Researcher: The binder covers a patch of nucleoside 2-deoxyribosyltransferase made up mainly of a strand and the helix near the C-terminus.

The target sequence is MRIYLCGPINGCTDEECKDWRLHIKQQMGADLCIDPMRRDYRGREDQCVEEIVELDKIDVLQSTLVLVNYDRPSVGTSMEVLFAWMHHKPIVVVCKPGTVISPWLRYHSNYIVNSFEDAIAIIGVYARGEV

The starting nanobody is EVQLVESGGGLVQAGGSLRLFCAASGFTFAPDIFAWLRQAPGKRREWVAMIEIDGSTNYADSVKDRFTISRDNAKNTVSLQMNSLKPEDTAIYFCAAFRFDRYLRNTVKVHWGQGTQVTVSS

This is the structural model for those sequences.
């Protein structure tokens, strides 16, 4: 099992983009995670457009499941979700209670939960039961 | 209000048995899935077993043939029979109940218990 850690990066603080990824790696095992933040392009995105997109697509393709932090809408996150869905990757979305989820995101998601703790639980069930 | 309360944890010698119980209250309908997870100090959270509303079960490889999950849909209870316990089974065991939202496609609500300690001594 290899989990791609999908979520906003551009314009984010370390707390917004690194802390949840570190938490998931600690809880699930860093060896089971594909973390795109291992390549931190913040501040130089305009010079690295092709590299960012191509390497992130490779990471998604190498994953067996995509975990999405949808704390706030992001163009890049939404595009990665669609890309993952088209390549038949299971998708678990985490959002705060009361977050409005567009029909597009809901359609392209397998599970929507309100916390990372809940996401860890559903990932275990999904990986075992193929449900 | 939904609540899950675990019981049956304790201290046991290696090779012994324990049975964990989880009582779920506040559900209008039986949960779609019950699961047991465990976490040892300084270790990853690990799922252990799950049981669907139709009685279908699945187990982590590390506990297959030693642990048995069962549920009572009328009482909204789930139990975990743990046999041939090993020191590596020492952890806090958490009950979880999964409920798919009836209106919001793919939305899952997860309810957690507070956990019960299981300690297996050599």

How do they meet?

Modeller: The binder's CDR3 pairs backbone to backbone with target I112, while its framework, CDR2 and CDR3 side chains cover the target from E117 to R128. Numbering is sequential along each chain, not an antibody scheme. All structures and binding effects here are computed, and none is measured.

Researcher: Binder T107, in CDR3, hydrogen-bonds to target R106. T107->G would impair predicted recognition of the target. True?

Modeller: True, predicted recognition is impaired, so the starting design remains our baseline. No reliable pose emerges. Glycine cannot make the side-chain hydrogen bond and may also leave the loop too flexible.

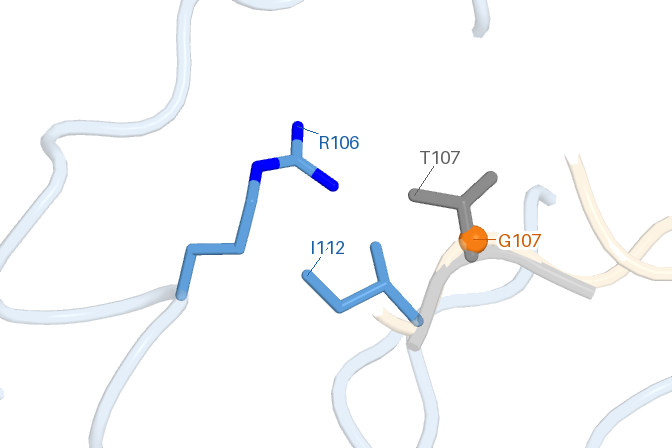
T107->G near target R106 and I112, with the old side chain gray, the new residue orange and target residues blue. Here and below, any dashes link polar atoms that lie close in one sampled model; the text goes by what most predictions agree on, which may be fewer bonds.

Researcher: Binder F98, in CDR3, rests against target A121, I122 and V125. Does F98->M make a better or a worse predicted binder?

Modeller: A better one, by prediction, and it becomes the baseline. M98 keeps target A121 and I122 but leaves V125, and binder L104 leaves target R106. A flexible chain may fit this helix more comfortably than a rigid ring.

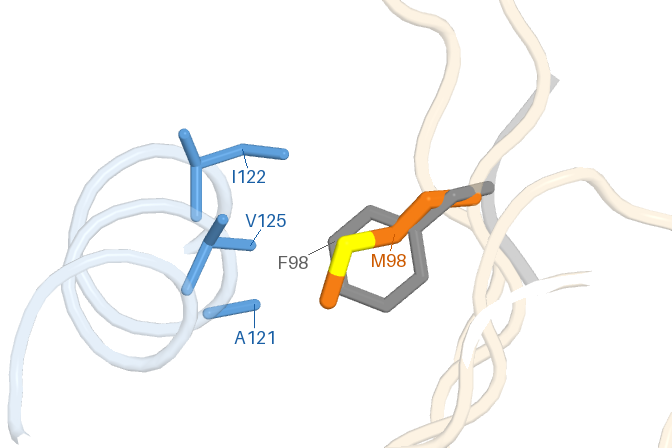
F98->M beside target A121, I122 and V125.

Researcher: In the binder's CDR2, N58 touches target R128 and the Y59 backbone hydrogen-bonds to it. With N58->L and Y59->E, would the modelled binder lose grip?

Modeller: Yes, its predicted grip loosens, and neither swap is kept. L58 still touches R128, but E59 has no stable contact, and binder D61 loses its salt bridge to R128. Those polar losses may matter, though neither swap can be singled out.

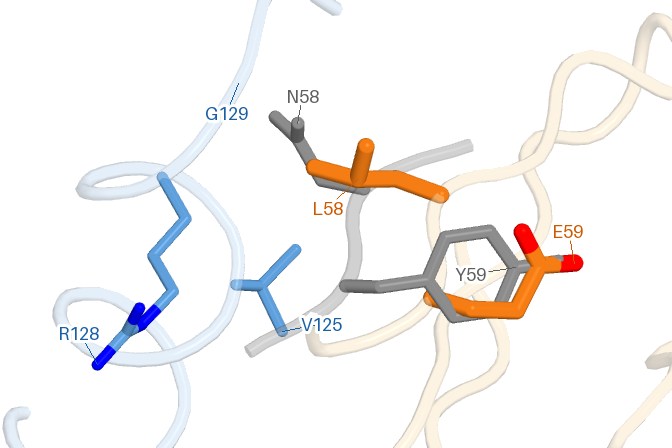
N58->L and Y59->E near target V125, R128 and G129.

Researcher: In CDR3, binder R105 lies against target R106 and bonds to it through its backbone, while binder V110 touches target D118. R105->L with V110->T would impair predicted recognition. True?

Modeller: True, recognition is expected to suffer, so the baseline stands. Both positions keep their contacts and others appear elsewhere, but binder R44 loses target M28, G29 and its salt bridge to D31. That distant loss may contribute; the local contacts offer no explanation.

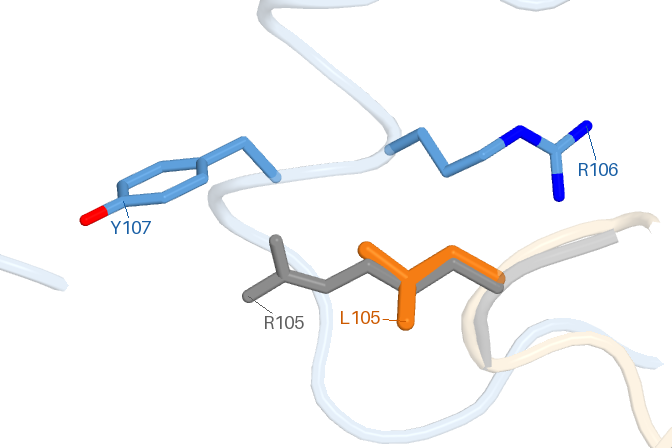
R105->L beside target R106 and Y107.

Researcher: Binder M98 sits on target A121 and I122. Is the binder predicted to be better or worse with M98->Y?

Modeller: Worse in the prediction, so M98 stays. Tyrosine keeps both contacts and adds a hydrogen bond to the A121 backbone. That bond perhaps fails to repay the cost of accommodating a rigid ring and a polar hydroxyl.

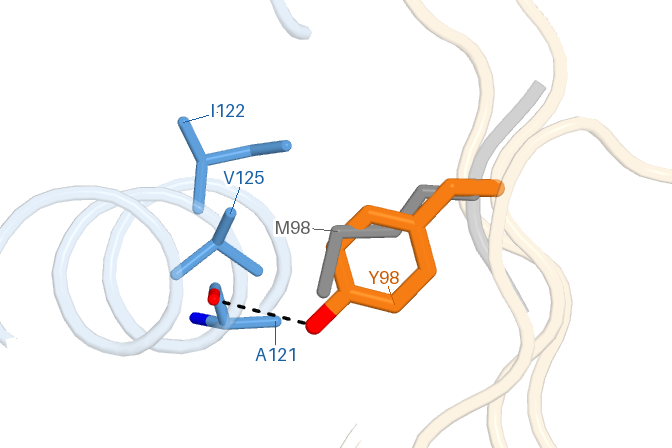
M98->Y beside target A121, I122 and V125.

Researcher: Binder V108, in CDR3, touches target Y111 and I122 and pairs with the I112 backbone. Would V108->W loosen the modelled grip?

Modeller: Yes, the predicted grip loosens greatly, and the swap is dropped. W108 retains those contacts and its neighbours gain some, but binder F100 leaves target Y111 and binder D61 loses its bridge to target R128. The large ring probably crowds the space between strand and helix.

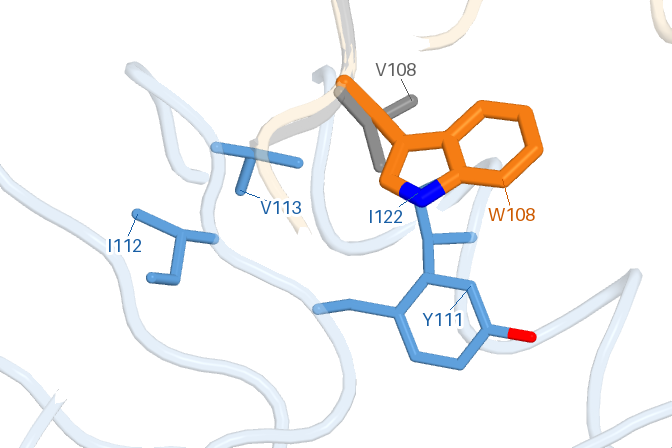
V108->W among target Y111, I112, V113 and I122.

Researcher: Binder R105 has its packing and backbone bond with target R106. R105->K would impair predicted recognition. True?

Modeller: Not true; predicted recognition stays about steady, and the baseline is unchanged. Lysine preserves both interactions, plausibly because it too is long and positive. Binder R44 loses target G29 and binder D61 its salt bridge, at no evident cost.

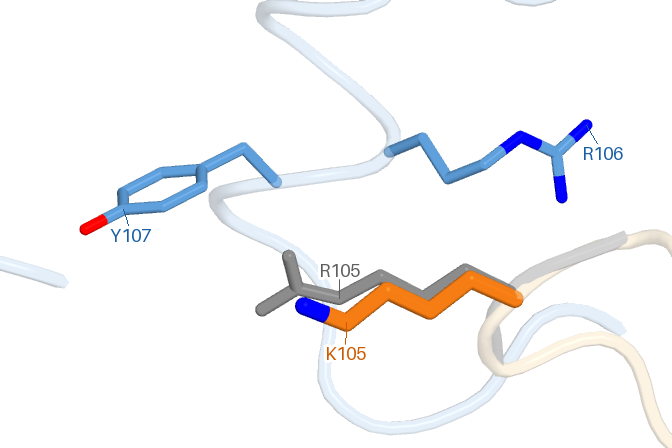
R105->K beside target R106 and Y107.

Researcher: Binder I33, in CDR1, only grazes target V125. Could you assess whether I33->R gives a better or a worse predicted binder?

Modeller: Neither; it is predicted to stay comparable, and I33 remains. R33 hydrogen-bonds to target Y111, while contacts elsewhere come and go, including the loss of binder R44's bridge to target D31. Gains and losses may cancel.

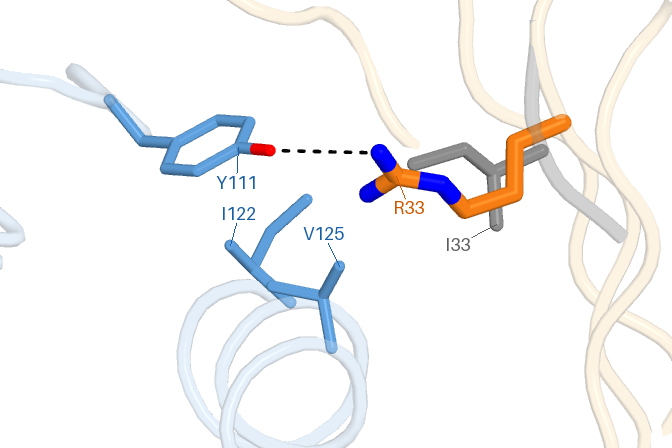
I33->R near target Y111, I122 and V125.

Researcher: This step is R105->S, at the binder arginine that leans on and bonds to target R106. Would the modelled variant lose grip?

Modeller: Yes, its grip is expected to loosen, so serine is not kept. The backbone bond survives, but the side-chain packing goes, although binder L104 now reaches R106. Serine is probably too short, and the lost charge may also count.

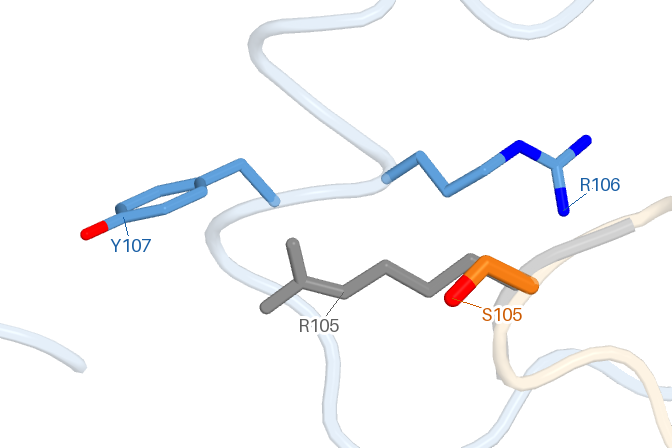
R105->S beside target R106 and Y107.

Researcher: Binder N58 touches target R128. N58->W would impair predicted recognition. True?

Modeller: Not true; predicted recognition improves, and this becomes the baseline. W58 covers target A127 as well as R128. Binder W47, in the framework, trades R128 for target M1, M28 and a hydrogen bond to the I120 backbone, while binder D61 loses its salt bridge. The benefit may come from both the broad ring and the resettling of W47.

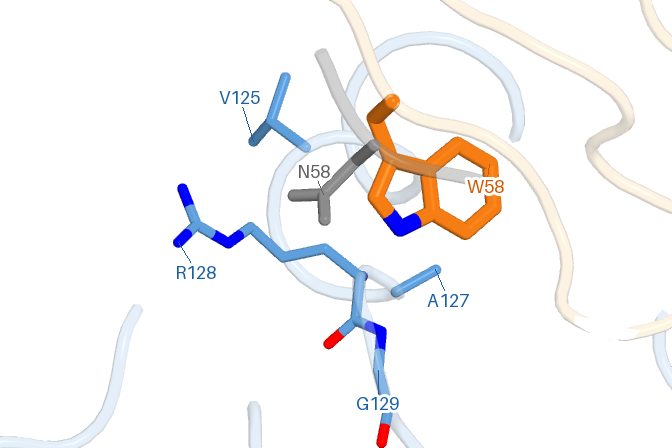
N58->W near target V125, A127, R128 and G129.

Researcher: In CDR2, binder M50 contacts target G124 and V125, and binder W58 covers target A127 and R128. Do M50->A and W58->F together make a better or a worse predicted binder?

Modeller: A worse one, as computed, so both are dropped. A50 makes no lasting contact, and F58 holds only R128. Binder W47 gives up its new contacts and returns to R128. Despite gains in CDR3, the smaller side chains probably cover the helix end less well, though their shares cannot be separated.

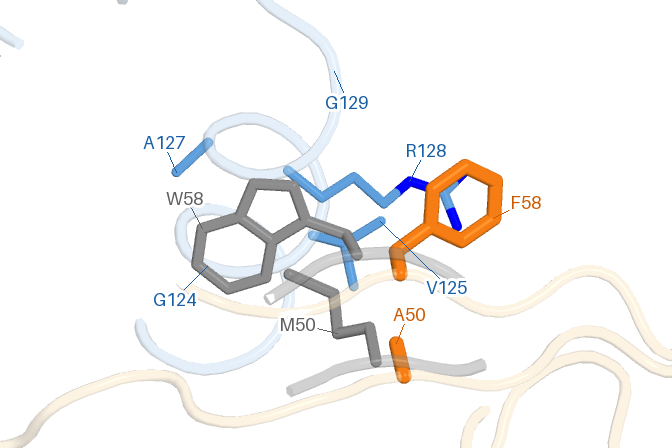
M50->A and W58->F near target G124, V125, A127 and R128.

Researcher: Binder V108 meets target Y111, I122 and the I112 backbone, and binder V110 meets target D118. Would V108->M with V110->D loosen the modelled grip?

Modeller: Yes, the predicted grip loosens sharply, and the baseline holds. The pose is too uncertain to read contacts from. Repulsion between the new aspartate and target D118 is plausible, but methionine may contribute too.

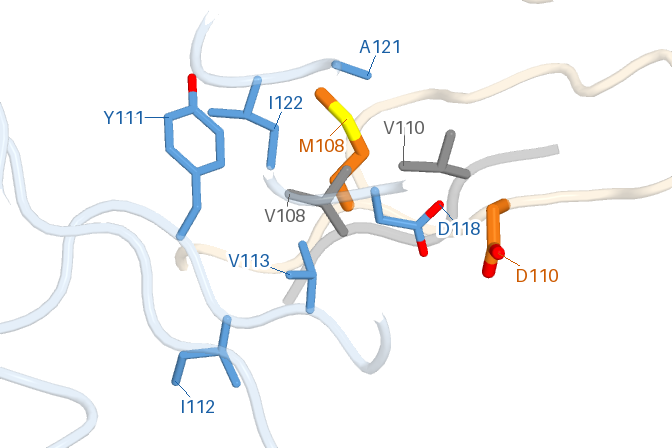
V108->M and V110->D near target Y111, I112, D118 and I122.

Researcher: Binder F100, in CDR3, lies against target Y111. F100->H would impair predicted recognition. True?

Modeller: True, and the predicted loss is large, so F100 stays. Histidine only brushes Y111. Binder W58 also loses target A127, while binder M50 gains target R128. The smaller, more polar ring seems a poor substitute for hydrophobic packing against the tyrosine.

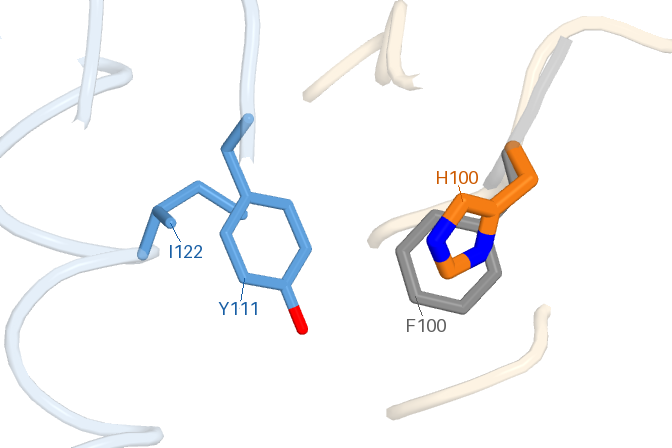
F100->H beside target Y111 and I122.

Researcher: Binder R105 engages target R106, and binder V108 touches target Y111 and I122 while pairing with I112. Is the predicted binder better or worse with R105->K and V108->L?

Modeller: Better, by prediction, and both swaps enter the baseline. Those contacts all persist, and L108 also reaches target V113. Since lysine alone is about neutral on an earlier baseline, leucine probably supplies the gain, filling space without tryptophan's bulk.

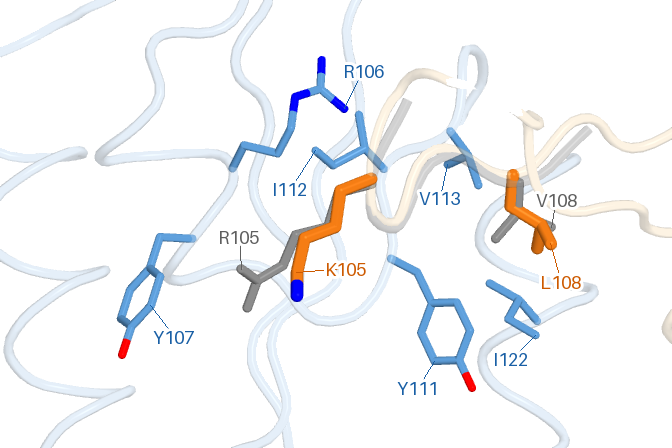
R105->K and V108->L near target R106, Y111, V113 and I122.

Researcher: Binder M98 still rests on target A121 and I122. With M98->F, restoring the starting residue, would the modelled binder lose grip?

Modeller: Yes, its predicted grip loosens greatly, so methionine stays. F98 adds target V125, and binder W47 and V110 gain contacts. However, binder R44 loses target M28 and the D31 salt bridge, and binder R45 loses its backbone bond to target Q27. The ring may shift the binder enough to disturb that framework edge.

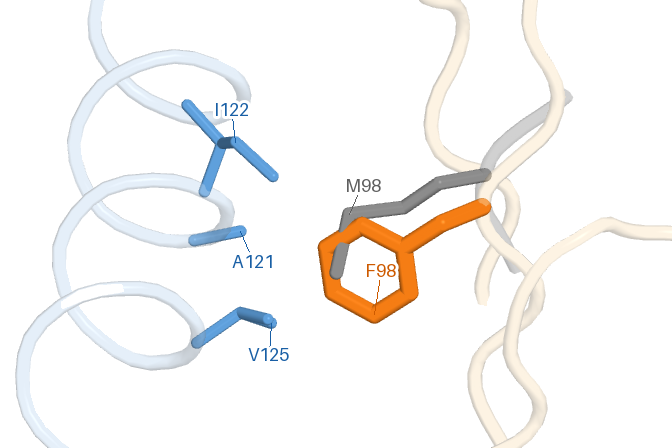
M98->F beside target A121, I122 and V125.

Researcher: Which design comes out best overall?

Modeller: The one carrying N58->W, F98->M, R105->K and V108->L. It is predicted to bind far better than the start, with a confidently modelled interface.

Its sequence is EVQLVESGGGLVQAGGSLRLFCAASGFTFAPDIFAWLRQAPGKRREWVAMIEIDGSTWYADSVKDRFTISRDNAKNTVSLQMNSLKPEDTAIYFCAAMRFDRYLKNTLKVHWGQGTQVTVSS

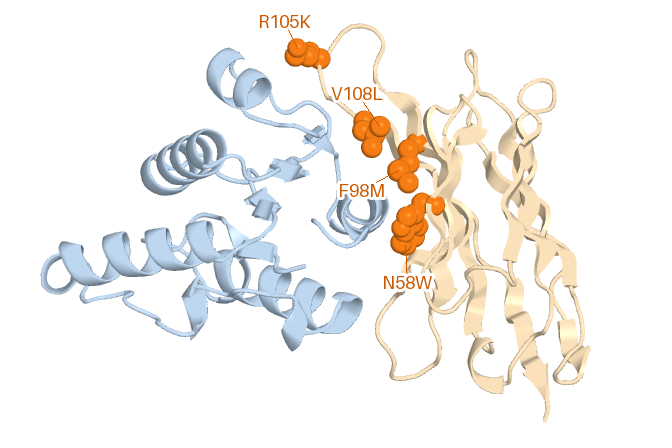
The final complex, with the target pale blue, the binder pale orange and side chains that differ from the start as orange spheres.

Researcher: What does this target want from a binder?

Modeller: The predictions favor hydrophobic side chains of well-matched size around a CDR3 paired with the target strand. On the binder, that means flexible methionine at 98, phenylalanine at 100 and medium-sized leucine at 108, with M50, W58 and W47 covering the far end of the helix. Binder 105 suits a long, positive side chain. The favored design also retains binder T107's bond to target R106, binder W112's bond to target D118, and salt bridges from binder R44 and R45 to target D31 and E117.

The predictions disfavor aromatic rings at binder 98, histidine at 100, serine at 105, glycine at 107 and tryptophan at 108. Acids at 59 or 110 and smaller residues at 50 and 58 are suspect, though only from paired swaps. Fit appears to matter more than added contact, since a residue can touch more of the target while predicted binding falls.